# Mutational analysis of a nanobody designed against a Hyphomicrobium DUF4143 protein

The starting design was a 115-residue nanobody (VHH) modelled against a DUF4143 domain-containing protein from Hyphomicrobium, possibly a single domain of it. Residues are numbered sequentially along each chain, not by an antibody scheme.

Target: MTLLMREIMVALTGKRFPLEDEKATQSAIWDVFRFQTVYGASREVRVAGGIIDFLIDDVGIEVKIKGQAASIMRQLRAYADEPAISGLILVTSKPVALGPTIGGKPVAVFDMARAWL

Starting design: QVQLQESGGGLVQAGGSLRLSCAVSGITISTITMYWYRQAPGKQRELVAIITTKGPTLYADSAKGRFTISRDNTKNTVYLQMDNLKPEDTAVYYCNASRLRLNYWGQGTQVTVSS

In silico complex, binder last:
Amino acid sequence: MTLLMREIMVALTGKRFPLEDEKATQSAIWDVFRFQTVYGASREVRVAGGIIDFLIDDVGIEVKIKGQAASIMRQLRAYADEPAISGLILVTSKPVALGPTIGGKPVAVFDMARAWL
Amino acid sequence: QVQLQESGGGLVQAGGSLRLSCAVSGITISTITMYWYRQAPGKQRELVAIITTKGPTLYADSAKGRFTISRDNTKNTVYLQMDNLKPEDTAVYYCNASRLRLNYWGQGTQVTVSS
Repeated sequence: MTLLMREIMVALTGKRFPLEDEKATQSAIWDVFRFQTVYGASREVRVAGGIIDFLIDDVGIEVKIKGQAASIMRQLRAYADEPAISGLILVTSKPVALGPTIGGKPVAVFDMARAWL
Repeated sequence: QVQLQESGGGLVQAGGSLRLSCAVSGITISTITMYWYRQAPGKQRELVAIITTKGPTLYADSAKGRFTISRDNTKNTVYLQMDNLKPEDTAVYYCNASRLRLNYWGQGTQVTVSS
């Protein structure tokens, strides 16, 4: 996990995000990035593989509340093909087991449910 | 102090080209994410282009294929080459340097594209 990825994970830690509504979750995370802790975030950025929810420098951040692990993995691998992305963070409300890399790029999971306890 | 100064704006006919410059002092541009934004009257500021610290670039859909962001690390300057300009490209263009808690803006340069 890169230093920037760690800093982003710290910025999200201890904050309670909605767990059931992906759009509400994205808006709450955006508030953290824009106004409270982290500058230089962009949202809904077109990259290889589609539109990623957030980008901070070369770290892509994707919010997934629902969906099967295989579908999530396919999406993350598609984002890993983007030359502008050097690392990925999956923000999720469910336990998801990912290896330490996807497409040779570091990946981390942020479990939103932990902040509720 | 960190300063960003845009230049190179002006009036241009549709189909024409402009190159914007953003001269940066007080911070090394290869250490921070550099952006171009634009804001037309009555509209929200919108992202145009990104150059990441490692060098790869990204573009808004409206700019892709027509605009090119680049940087010259020896001059500490970021550029936006704008080709095939359209009247809807008329806006104030802003250079932005941001990373985590750092956020620096230039004052903007006007681009006006006449039909």

The nanobody's CDR1 and CDR2 met the target's acidic Asp57–Asp58 loop, with CDR2 also covering target Val47, Pro83 and Ala84. CDR3 lay between the target's N-terminal helix and its loop around Tyr39, and framework Asp61 formed a salt bridge with target Arg46.

All structures and changes in binding were computed, and none was checked by experiment. Each step mutated the best design so far, the incumbent, and was compared with it.

## CDR3 at the helix and the Tyr39 loop

In step 1, R101P was predicted to diminish binding sharply. Binder Arg101 had only grazed target Thr37 and Tyr39, yet the variant could not be placed reliably. Proline lacks a backbone NH and restricts the chain, so it may have distorted CDR3.

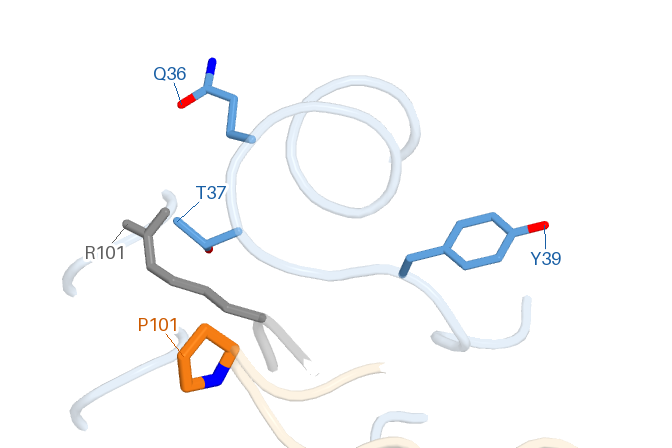
R101P beside target Gln36, Thr37 and Tyr39, with the old side chain gray, the new one orange and target residues blue. Here and below, any dashes link polar atoms that lie close in one sampled model; the discussion ignores those that don't recur across predictions.

With R99T in step 2, predicted binding was far weaker and no dependable pose emerged. The faint contact between binder Arg99 and target Tyr39 did not explain so large an effect.

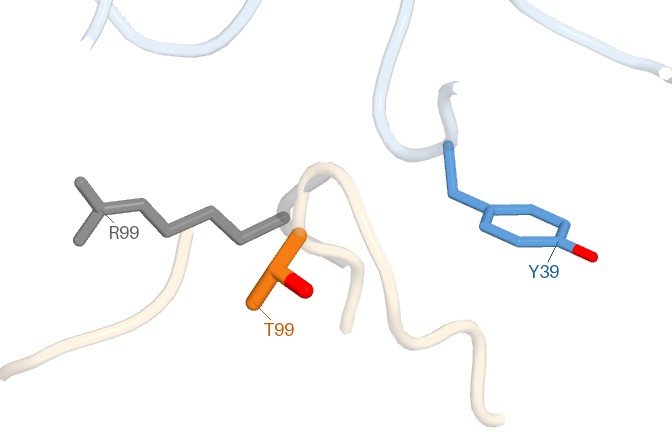
R99T beside target Tyr39.

Step 3, L100D+R101K, was much less likely to bind, by the model, and its position was uncertain. Binder Leu100 had packed against target Leu4, Glu7 and Val38. Aspartate would remove that nonpolar surface and bring a like charge toward Glu7, although the lysine's share was not isolated.

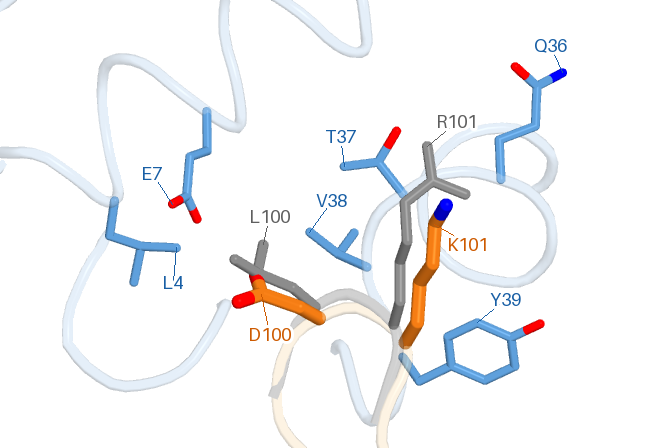
L100D+R101K with target Leu4, Glu7, Val38 and Tyr39.

## CDR1 and CDR2 at the acidic loop

T33Y+K54Y, in step 4, was predicted to be strongly deleterious and gave no trustworthy pose. Binder Thr33 had hydrogen-bonded to target Asp57, and binder Lys54 had paired with target Asp58. The aromatic rings may have crowded this loop, and a complementary charge was also removed.

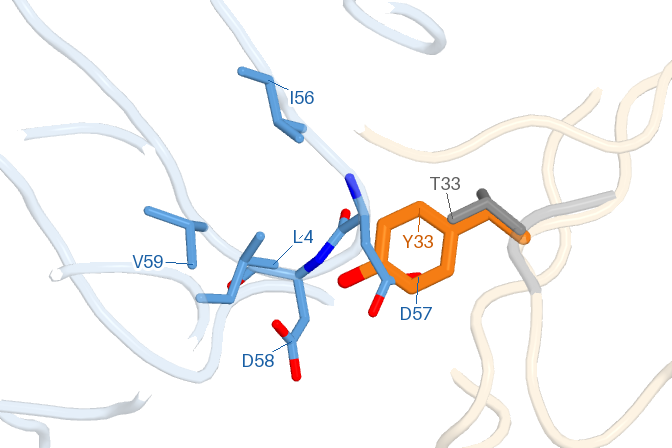
T33Y, laid onto the earlier design's pose, near target Asp57 and Asp58.

Step 5 introduced T52I+T53A, which was predicted to bind far more weakly. Both binder threonines had rested on target Asp57, with Thr53 hydrogen-bonding through backbone and side chain. No reliable placement was found, perhaps because the mutations stripped hydroxyls from around a carboxylate.

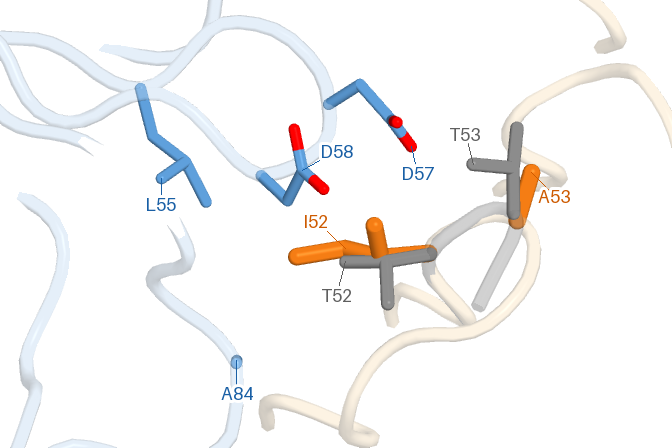
T52I+T53A, laid onto the earlier design's pose, near target Asp57 and Asp58.

In step 6, T52L alone was predicted to diminish binding greatly, again without a settled pose. Changing binder Thr52 was therefore sufficient for a large loss, suggesting that the space beside target Asp57 suited a compact side chain.

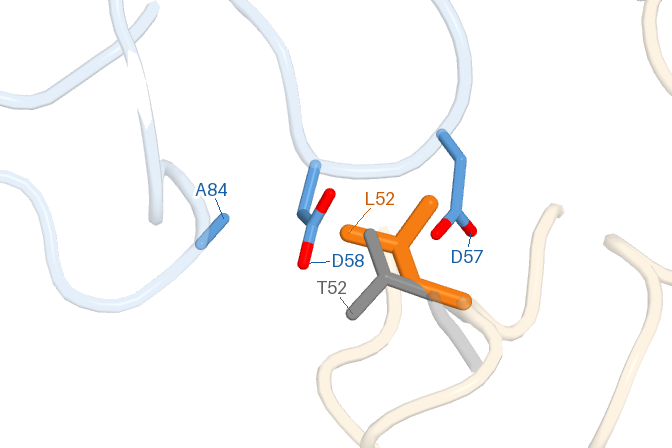
T52L with target Asp57, Asp58 and Ala84.

Predicted binding was much weaker for K54V+N103E in step 7, and the complex was poorly defined. Valine could not reproduce binder Lys54's salt bridge to target Asp58, while glutamate put a charge where binder Asn103 had packed on target Tyr39. Either could have been responsible.

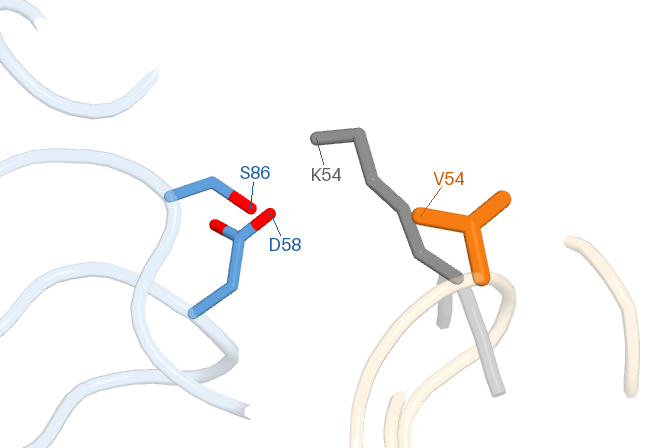
K54V, laid onto the earlier design's pose, near target Asp58 and Ser86.

## The CDR3 contact surface and its CDR1 and CDR2 neighbours

Step 8, I32F+L100I, was predicted to boost binding and became the incumbent. Binder position 32 had no persistent target contact before or after. Ile100 kept the leucine's contacts with target Leu4, Glu7 and Val38, and binder Arg101 gained a salt bridge to Glu7. The β-branched isoleucine may have repositioned CDR3, but an indirect effect of Phe32 was equally possible.

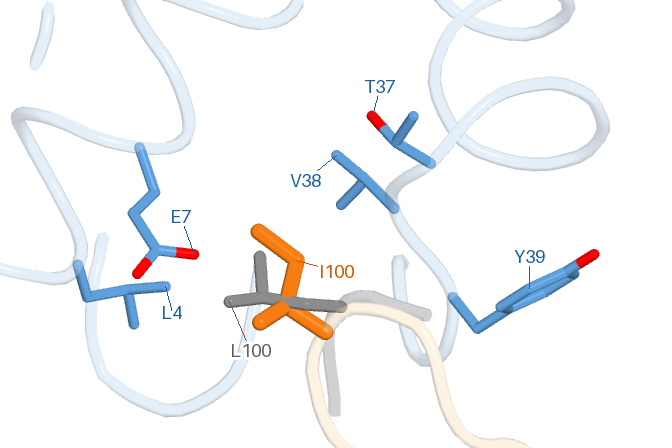
L100I with target Leu4, Glu7, Val38 and Tyr39.

In step 9, Y35Q+T52K was predicted to be highly deleterious and could not be positioned with confidence. Binder Tyr35 had covered target Gly40 and hydrogen-bonded to its backbone, and glutamine offered no comparable flat surface. Lys52 complemented target Asp57 in charge but may have been too long.

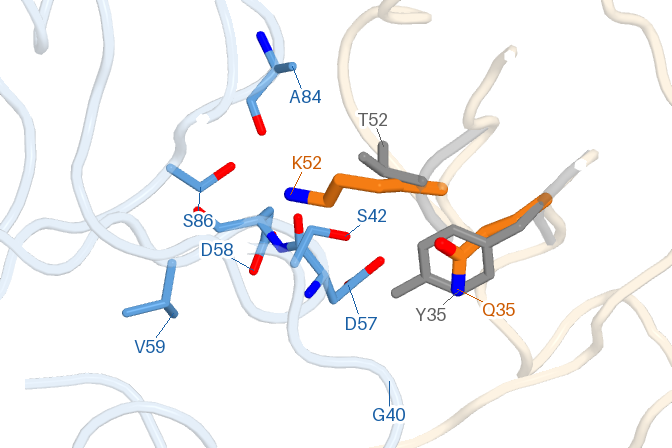
Y35Q+T52K, laid onto the earlier design's pose, near target Gly40, Asp57 and Asp58.

S98G, in step 10, was predicted to bind more weakly. Binder Ser98 had packed on target Tyr39, whereas glycine merely brushed target Gly40. Binder Asn103 also left Tyr39, and Ile100 shifted onto it from target Val38. Removing the β-carbon probably loosened CDR3 around the ring.

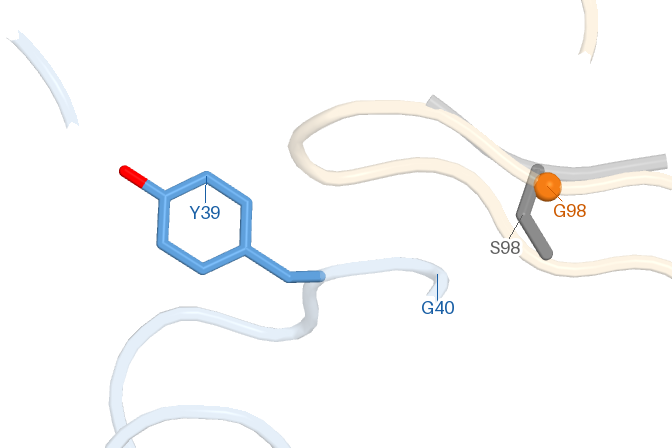
S98G with target Tyr39 and Gly40.

By the model, T53I+I100R in step 11 was far less likely to bind. Binder Ile53 kept the backbone hydrogen bond to target Asp57 but lost the side-chain one. Arg100 gained a salt bridge to target Glu7 and a backbone bond to target Tyr39, while leaving target Leu4 and Val38. Binder Lys54 and Arg101 lost their salt bridges, and Arg101 its backbone bond to target Thr37. The new charge pair apparently did not offset these losses.

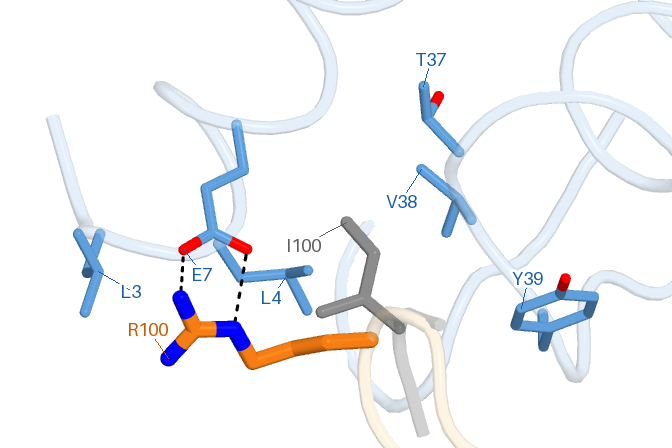
I100R with target Leu4, Glu7, Val38 and Tyr39.

## The CDR2 flank and the rim of the Tyr39 loop

Predicted binding was stronger with Y59N in step 12, and the mutation was carried forward. Neither tyrosine nor asparagine at binder position 59 touched the target consistently. Nearby, binder Asp61 regained packing on target Arg46, while binder Arg101 lost its salt bridge to target Glu7. Any benefit was presumably indirect, as the contacts gave no clear explanation.

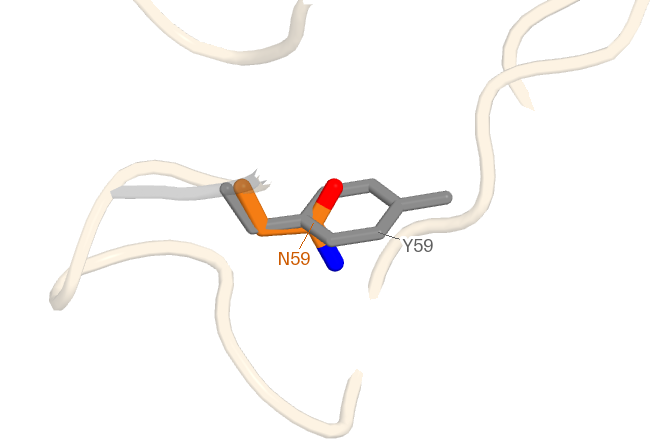
Y59N, with no target residue close enough to be drawn.

Step 13, I50S+L102F, was predicted to diminish binding substantially. Serine lost binder Ile50's light contact with target Ser42 and Leu55, and Phe102 skimmed target Tyr39 just as leucine had. Binder Thr52 gained contact with target Asp58, and Ile100 with target Leu4. These small shifts did not account for the result, though Ile50 may have supported CDR2.

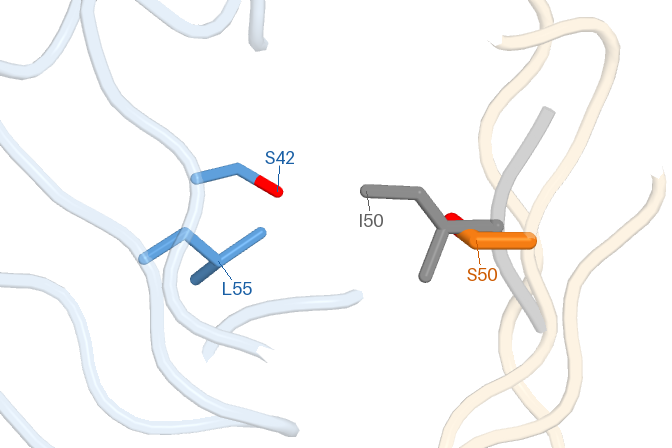
I50S with target Ser42 and Leu55.

T33A+S98A, in step 14, was predicted to be beneficial and became the incumbent. Binder Ala33 still packed on target Asp57 without the hydrogen bond, and Ala98 still packed on target Tyr39. Binder Thr52 reached target Asp58, and Ile100 exchanged target Val38 for Leu3. Binder Thr53 lost its packing on Asp57, and Lys54 its salt bridge. Methyl groups seemed sufficient at both sites, although neither mutation could be credited alone.

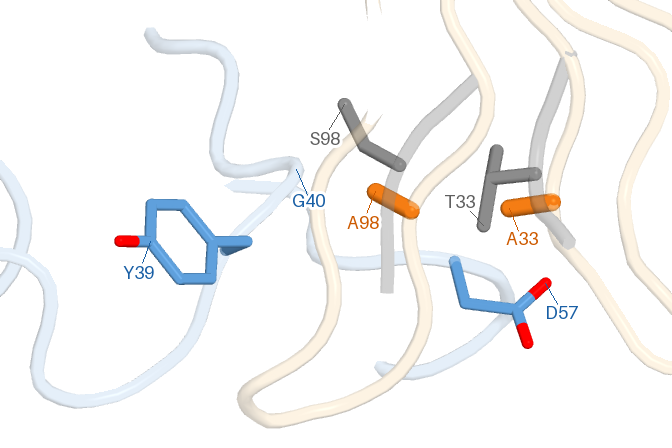
T33A+S98A with target Tyr39, Gly40 and Asp57.

## Around Asp57, Gly40 and the Pro83 loop

In step 15, T52E+L102P was predicted to bind much more weakly, with no reliable pose. Binder Thr52 had lain against target Asp57 and Asp58, which would likely repel a longer, acidic residue. Proline, replacing binder Leu102 at the edge of target Tyr39, may also have strained CDR3.

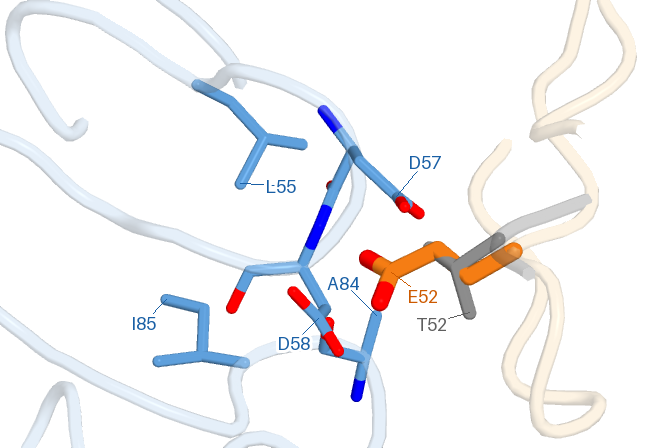
T52E, laid onto the earlier design's pose, near target Asp57 and Asp58.

P56I left predicted binding far weaker in step 16. Binder Ile56 packed on target Pro83 and Ala84 as proline had. Binder Thr52 left target Asp58, Thr53 regained packing on target Asp57, Lys54 recovered its salt bridge, and Ile100 moved from target Leu3 to Leu4. With the local contacts intact, proline's value may have lain in shaping the CDR2 turn.

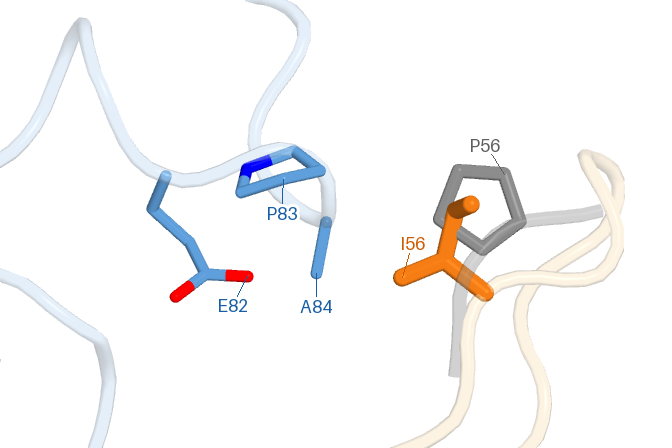
P56I with target Glu82, Pro83 and Ala84.

Step 17, Y35W, was predicted to be markedly deleterious. Binder Trp35 still covered target Gly40 but lost the hydrogen bond to its backbone. Binder Thr53, Lys54 and Ile100 shifted as in step 16. An aromatic ring alone seemed insufficient, pointing to the tyrosine's hydroxyl or its closer fit.

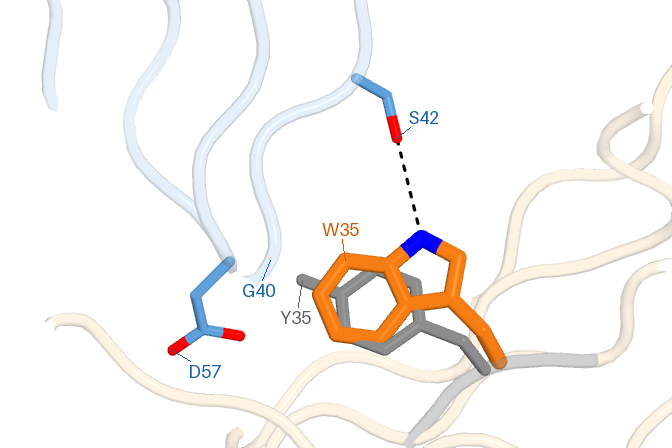
Y35W with target Gly40, Ser42 and Asp57.

T53S+L102D, in step 18, was predicted to be neutral, and the incumbent was retained. Binder Ser53 preserved the backbone and side-chain hydrogen bonds to target Asp57, suggesting that the hydroxyl mattered more than the methyl. Asp102, like leucine, was marginal to target Tyr39. Binder Lys54 again paired with target Asp58, and Ile100 moved from target Leu3 to Leu4.

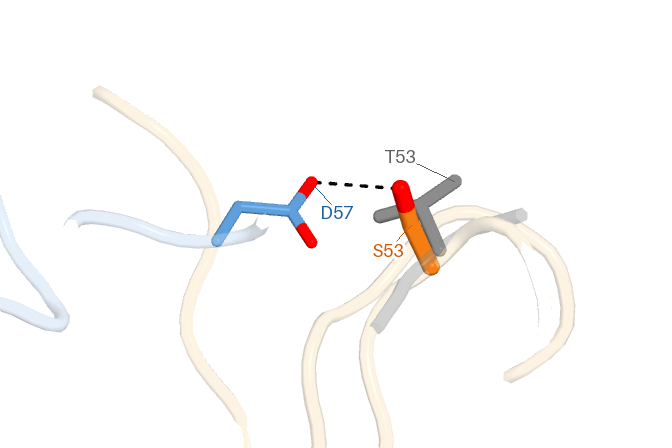
T53S with target Asp57.

## The complete interface

The best design, from step 14, carried I32F+T33A+Y59N+S98A+L100I. It was predicted to bind far more tightly than the starting design, and its interface was modelled with confidence.

Final design: QVQLQESGGGLVQAGGSLRLSCAVSGITISTFAMYWYRQAPGKQRELVAIITTKGPTLNADSAKGRFTISRDNTKNTVYLQMDNLKPEDTAVYYCNAARIRLNYWGQGTQVTVSS

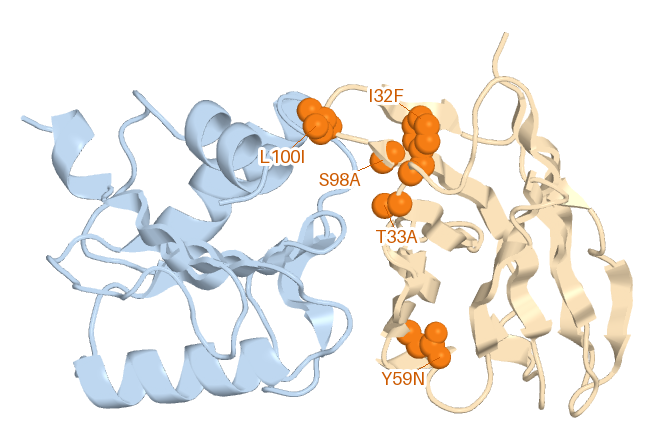
The final complex, with the target pale blue, the binder pale orange and side chains that differ from the start as orange spheres.

At the target's acidic loop, the predictions favored compact binder residues: alanine at 33, threonine at 52 and a small hydroxyl-bearing residue at 53 to hydrogen-bond to Asp57. Every variant with a larger residue at these positions fared poorly, though most also carried another mutation. Binder Lys54 ended against target Ser86, and its salt bridge to Asp58 was dispensable.

Toward the target's helix and Tyr39 loop, the predictions favored nonpolar Ile100 against Leu3 and Glu7, with its backbone bonded to Tyr39, and Arg101 paired with Glu7. A small side chain at binder position 98 and Asn103 packed on Tyr39, while binder Tyr35 bonded to the backbone of target Gly40. Binder Pro56 and Leu58 covered the patch formed by target Val47, Pro83 and Ala84, and binder Asp61 paired with target Arg46.

The models argued against replacing binder Tyr35, Pro56 or Arg99, against glycine at 98 or proline at 101 and, less directly, against charge at 100. Keeping the loops' shape and close fit appeared to matter more than adding bulk or salt bridges.